Mutating a minibinder against a bacterial sialidase

The starting design was a helical minibinder of 89 residues, set against the exo-alpha-sialidase of Calorimonas adulescens. Nothing was measured: all structures and outcomes here were computed.

Target sequence: MEERPGQLWSDVKGNINQVYSRVLTGIGFANDKIGFLCFRYESADFTPAICRTQDGWITWKKVSITLPSKFDGYGITPLSPAFDGLHDTLPLLLYREDGTNFIIYLTSNDYGKTWTYDETSQSS

Starting design: QKLVNLSEKTFRNAIEFIFDALQELLDGPSTENLILFIIFLKQVAKNYKKKKKATDKFLKQLDDIEKGGGSASALLDIIEEFFKEVFNQ

A model of the two together, with the target as the first chain:
């Protein structure tokens, strides 16, 4: 796969170009090689995309997350992850059609390869 | 967020992706918030420590558009100018 200047990068990064109905909602950098692109969907057909690179924004892979069942039924908008080296966080905006919305935080200790929900890590 | 020192290659990839995503906004239906794109561009530019004059000018232009209520086409114009200054010298 080859990048072209002034072209949409998603067509070089595998299936990320297949998200035309998705909205970019977050970016993040753990270091020069590891970074994130986060998307929400315009429709309910697919889950939001949390895409991770480990080769300096050349190739991308989706990261799966699993939330406790108490969050079933919410739409999810992933925001910009923040990396400080030990307690990396990924904010998720949870929402539903009755207007309820709030943010939860996932944490990582492996530069965003995995993200976990920990009740004790949430800010009040 | 801790600032990282992006290489020229990674910085170029990030700016070009955001530019292409914004250009898609102009060419079709979109619900994107222009302010959000400005925030993303500032995040990327702050993590690149080379070409300080061009980068500082770019950050000021982004601030001006954010405060003045500029358009997506104005934003694309300053991104193109910035790209030429940083990568084409």
């Amino acid at each position: 796969m080859e990048e072209r200047p002034g072209q949409l990068w998603s067509d070089v990064k595998g299936n990320i170009n297949q998200v035309y109905s998705r909205v970019l909602t977050g970016i993040g950098f753990a270091n020069d090689k590891i970074g994130f692109l986060c998307f929400r969907y315009e429709s309910a057909d697919f889950t939001p995309a949390i895409c991770r690179t480990q080769d300096g924004w050349i190739t991308w892979k989706k990261v799966s997350i699993t939330l406790p069942s108490k969050f079933d039924g919410y739409g999810i908008t992933p925001l910009s992850p923040a990396f400080d080296g030990l307690h990396d966080t990924l904010p998720l905006l949870l929402y539903r059609e009755d207007g309820t919305n709030f943010i939860i935080y996932l944490t990582s200790n492996d530069y965003g390869k995995t993200w976990t929900y920990d009740e004790t890590s949430q800010s009040s | 967020q801790k600032l990282v020192n992006l290489s020229e290659k990674t910085f170029r990839n990030a700016i070009e992706f955001i530019f292409d995503a914004l250009q898609e906004l102009l060419d079709g239906p979109s619900t994107e918030n222009l302010i959000l794109f400005i925030i993303f561009l500032k995040q990327v530019a702050k993590n690149y420590k080379k070409k300080k004059k061009a980068t500082d000018k770019f950050l000021k232009q982004l601030d001006d558009i954010e405060k003045g209520g500029g358009s997506a086409s104005a934003l694309l114009d300053i991104i193109e100018e910035f790209f030429k200054e940083v990568f084409n010298q």

The binder met the target with its opening loop and first two helices. In the loop, Q1 hydrogen-bonded to the backbone of target F29 and F83, V4 and L6 rested on target F29, and S7 bonded to target D32. In the first helix, T10 also bonded to target D32, while N13, A14 and F17 gathered around target W57. The second helix laid F40, Q43 and V44 along the target stretch from L24 to F29. This design was the first running best.

The first step made two mutations in the first helix, K9W and N13F. Carrying them, the binder was predicted to bind like the running best. The tryptophan kept lysine's contact with target I58 and added W57. The phenylalanine reached target L8 and V12 but gave up a hydrogen bond to the backbone of target G56, and binder T10 lost its bond to the backbone of target D32. New nonpolar contact may have offset the lost bonds. Neither mutation was kept.

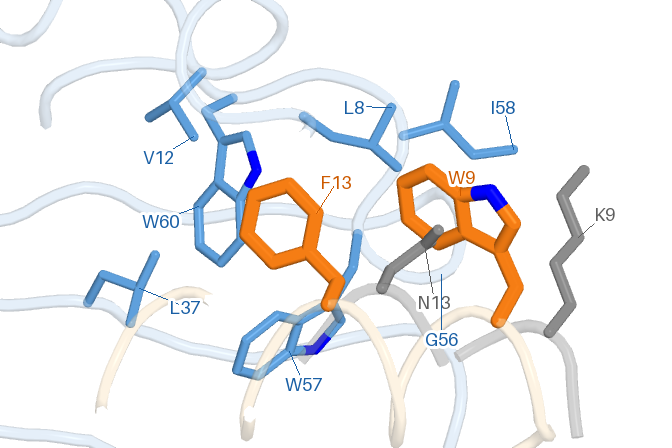
K9W and N13F near target W57 and I58, with old side chains gray, new ones orange and target residues blue. Each close-up shows one of several predicted models, with close polar atoms joined by dashes; the text follows the consensus of the predictions, so the two can differ.

For F17A, in the same helix, predicted affinity showed no real departure from the running best. The ring had touched target W9, L24, L37, F39 and W57, whereas alanine reached only W57. The binder shifted, losing the Q1 hydrogen bonds but bringing A21 onto target F39 and N47 onto target F29, which perhaps compensated. F17 stayed.

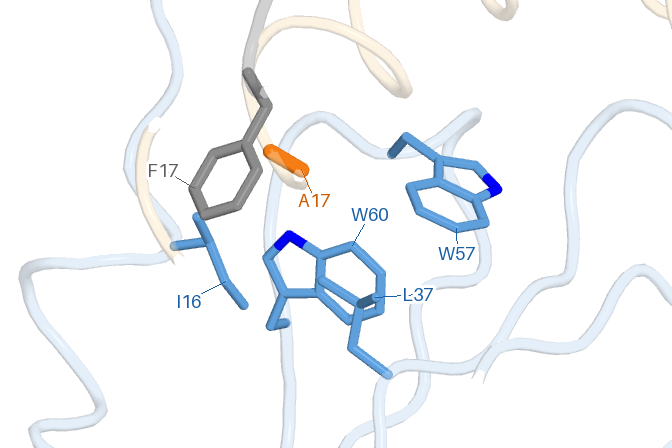
F17A near target L37 and W57, with the old binder laid onto the new pose.

The variant with N5K and L6Q, both in the opening loop, showed poorer predicted binding and was dropped. N5 had only grazed target D32, and lysine found no lasting partner. Glutamine lost leucine's contact with target F29, and the Q1 bonds disappeared as the binder moved. A polar amide probably suited that aromatic ring poorly, though the two mutations were not separated.

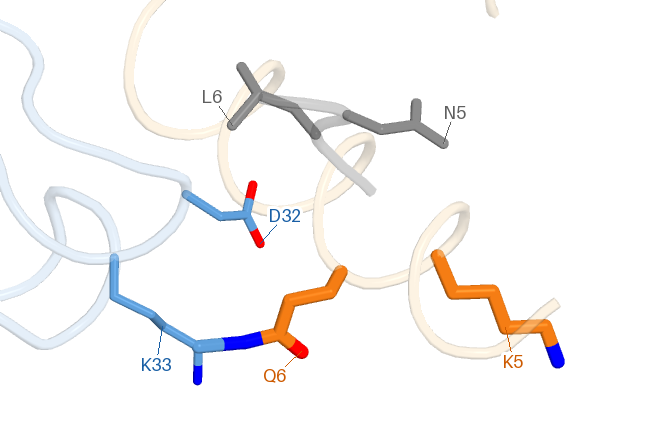
N5K and L6Q near target D32 and K33, with the old binder laid onto the new pose.

As for L6R with R12T, the binder ended up binding far worse in the prediction and could not be placed reliably on the target. R12, in the first helix, had made no stable contact, so suspicion fell on the charge replacing leucine beside target F29. The pair was discarded.

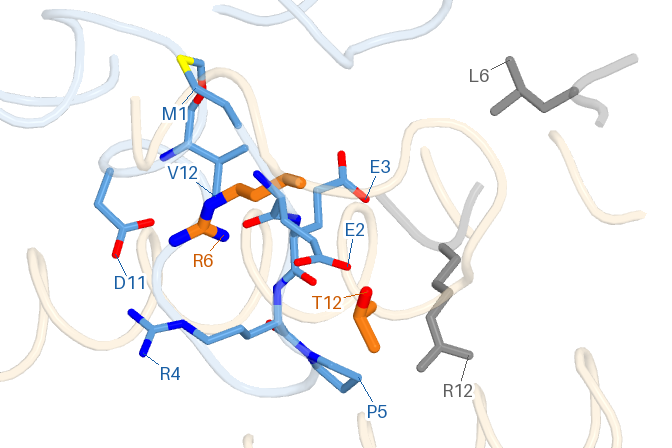
L6R and R12T laid onto the earlier pose, with target residues including R4, P5 and D11.

With L6R and the second-helix mutation Q43M introduced, predicted affinity fell steeply. Q43 had rested on target I27, but without a trustworthy pose, methionine's effect could not be read. This pair was also dropped, and the recurrence of L6R strengthened the case against arginine there.

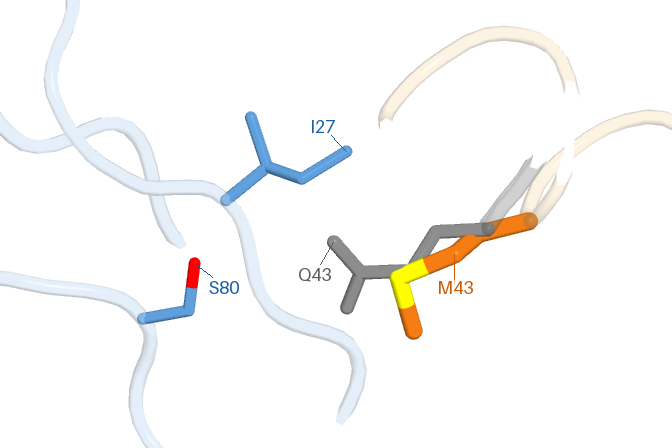
Q43M near target I27 and S80, with the variant laid onto the earlier pose.

Q1Y and T10Y together appeared to impair modelled binding severely, leaving no dependable pose. Q1 had hydrogen-bonded to the target backbone, and T10 to both the side chain and backbone of target D32. Bulky tyrosines plausibly could not reproduce that geometry, although either might have done most of the harm. Neither was kept.

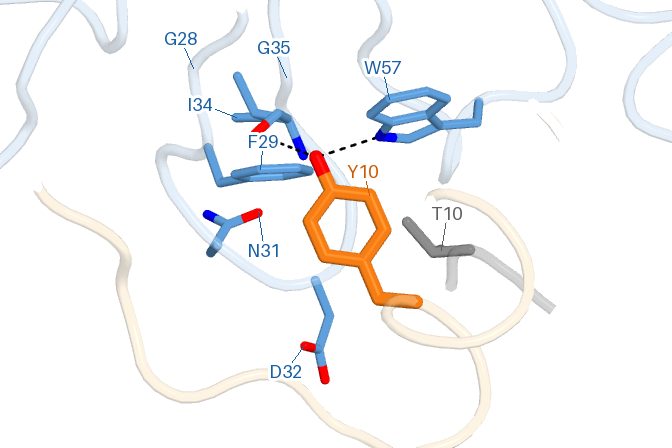
T10Y near target F29, D32 and W57.

Carrying F83R in its fourth helix, the binder was predicted to bind better than the running best. Neither side chain made steady contact with the target, and although the pose shifted, the contacts did not explain the gain. This variant became the running best.

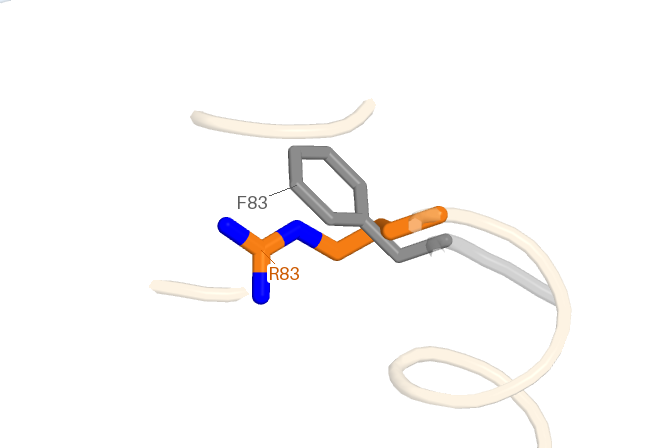
Binder mutation F83R, with no target residue near enough to draw.

For L6V with F17Y, computed affinity showed a large decline, and the pair was rejected. The shorter valine still touched target F29. Tyrosine kept target W9, L37 and W57 but exchanged V12 and I16 for P5 and W60. The binder moved, and Q1 lost its bond to target F83. Even these conservative changes in shape and polarity seemed enough, together, to disturb the fit.

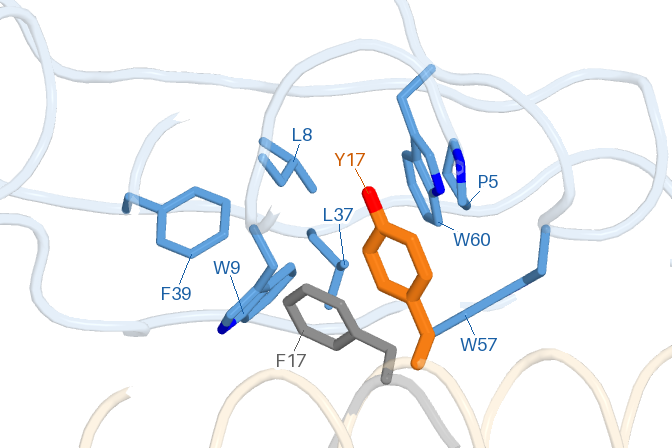
F17Y among target P5, W9, L37, W57 and W60.

The variant with N13T and E24D, both in the first helix, showed poorer predicted binding and was set aside. Threonine still touched target W57 but lost the hydrogen bond to the backbone of target G56. Aspartate kept the salt bridge to target K13 without glutamate's packing against it. Both replacements may simply have lacked reach.

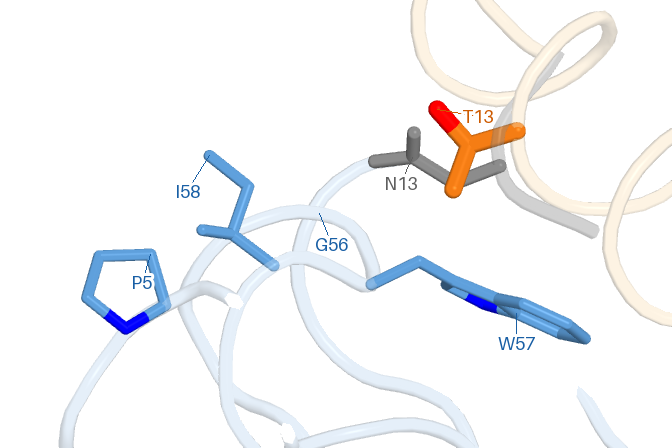
N13T near target G56, W57 and I58.

As for I18L with E24G, also in the first helix, the binder ended up with better predicted binding. Position 18 traded a faint contact with target I27 for one with target L24. Glycine gave up target K13 entirely, while binder Q43 regained contact with target I27. The salt bridge was apparently dispensable here, though neither mutation could be credited alone. Both joined F83R in the running best.

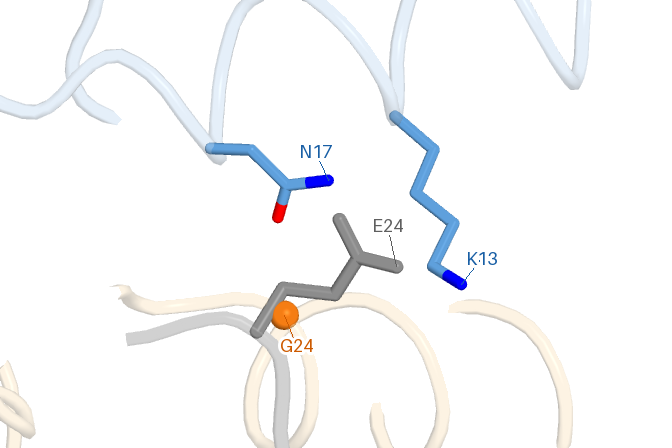
E24G near target K13 and N17.

With L6N introduced, predicted affinity fell sharply, and no reliable pose remained. This step isolated position 6. Asparagine is close to leucine in size but polar, which suggested that target F29 needed a hydrophobic partner there. Leucine stayed.

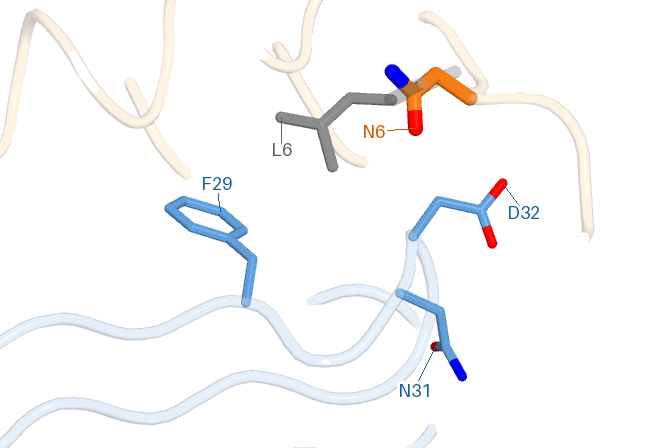
L6N near target F29, N31 and D32.

A14G and L26Q appeared to impair binding in the prediction and were not kept. Without alanine's methyl group, position 14 only brushed target W57, and Q1 lost its bond to target F29. Position 26, in the loop after the first helix, had no steady contact before or after. Glycine, which also tends to loosen helices, was the likelier cause.

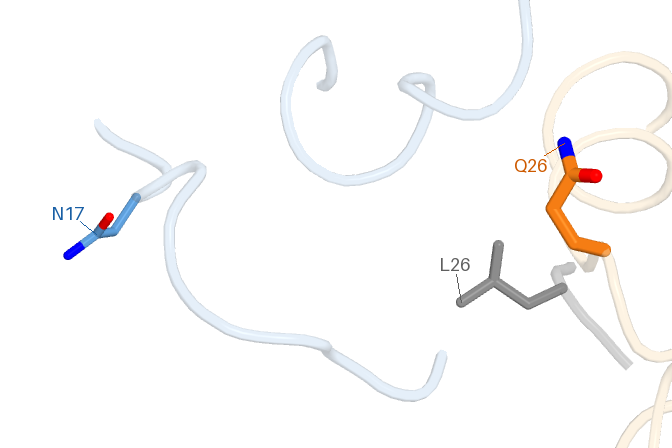
L26Q near target N17.

Carrying L36M and V44E in the second helix, the binder was predicted to bind far worse than the running best. Methionine lay against target L24, G26 and I27, where leucine had only grazed L24, but glutamate lost valine's contact with target F29. The pose shifted, and Q1 let go of target F29, A82 and F83. A charge beside the target's aromatic ring probably cost more than the added packing repaid. Both were discarded.

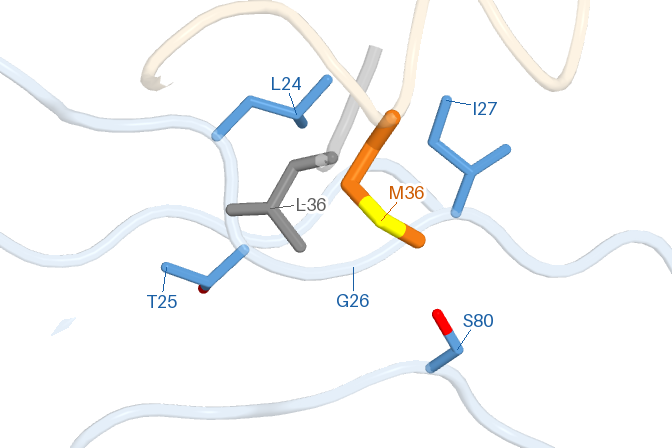
L36M near target L24, G26 and I27.

For N33E with V44A, in the same helix, predicted affinity improved on the running best. N33 had hardly reached target V23, whereas glutamate formed a salt bridge with target R22. Alanine preserved the nonpolar contact with target F29, and as the binder resettled, A14 met that ring and V4 left it. The new charge pair, the smaller side chain or both may have helped. Both were carried forward.

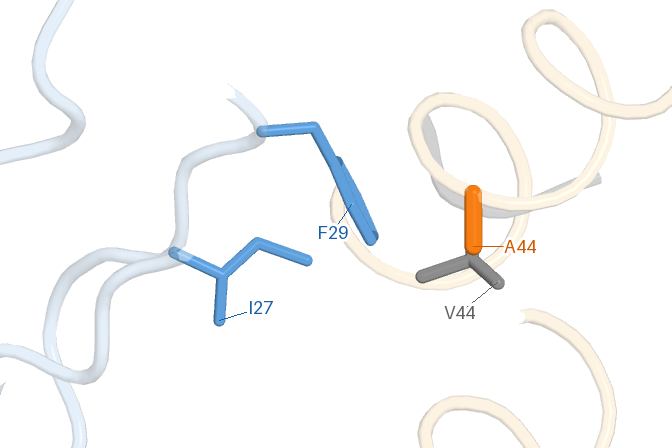
V44A near target I27 and F29.

The variant with L6F and F37Q showed much poorer predicted binding and was dropped. The new phenylalanine touched target F29 and D32, and glutamine, in the second helix, still met target L24. Yet the binder shifted, separating A14 from target F29 and F40 from target L24, despite gains elsewhere. The larger ring may have crowded its neighbours, or glutamine may have covered the target leucine poorly.

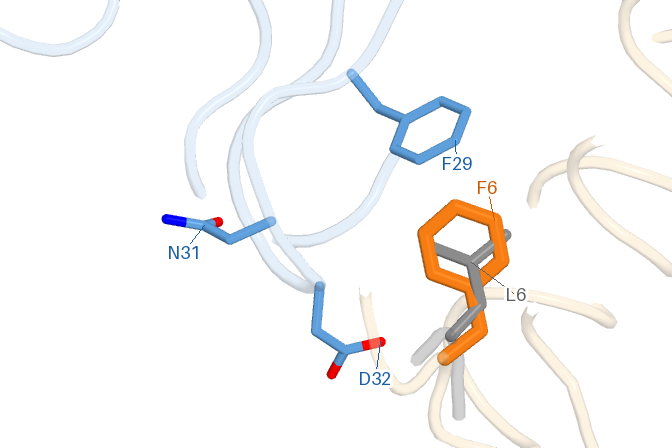
L6F near target F29, N31 and D32.

As for the loop mutations K2N and L26K, the binder was predicted to end up binding about as well as before. Asparagine kept lysine's backbone bond to target F83 and added a bond to the backbone of target D84, while binder V4 returned to target F29. Position 26 lost its backbone bond to target R22. The changes may have cancelled, and the running best stood.

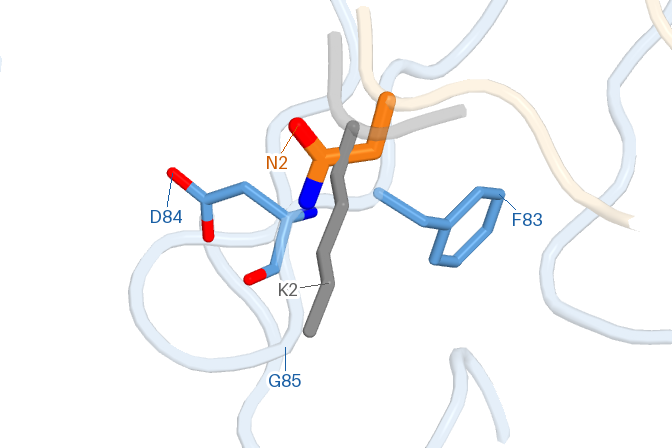
K2N near target F83, D84 and G85.

The best design overall carried I18L, E24G, N33E, V44A and F83R. It was predicted to bind far better than the start, with a confidently modelled interface.

Final design: QKLVNLSEKTFRNAIEFLFDALQGLLDGPSTEELILFIIFLKQAAKNYKKKKKATDKFLKQLDDIEKGGGSASALLDIIEEFRKEVFNQ

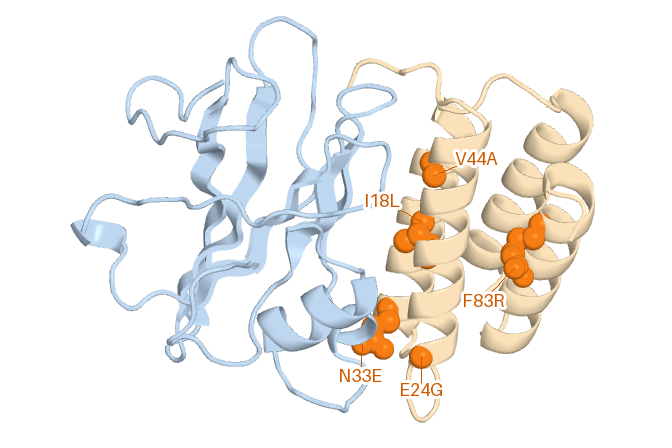
The final complex, with the target pale blue, the binder pale orange and the side chains that differ from the start as orange spheres.

Taken together, the predictions favored a binder that covered target F29 and W57 with closely fitting nonpolar side chains: leucine at position 6 and alanine at 14 and 44. Every variant that replaced L6 fared worse, although only asparagine was tried alone. Binder F37 and F40 covered target L24, with F40 and Q43 extending to target I27. Binder F17 lay against target W9, L37 and W57, though alanine was tolerated there in the starting design.

Around this core, the predictions favored polar residues able to reach their partners: Q1 at the backbone of target F83, S7 and T10 at target D32, N13 at the backbone of target G56, and E33 opposite target R22. A salt bridge to target K13 was not required. With the caution that most mutations came in pairs, the changes to avoid were polar, charged or differently sized residues at binder position 6, an acid at 44, glycine at 14, and bulky rings in place of Q1 and T10.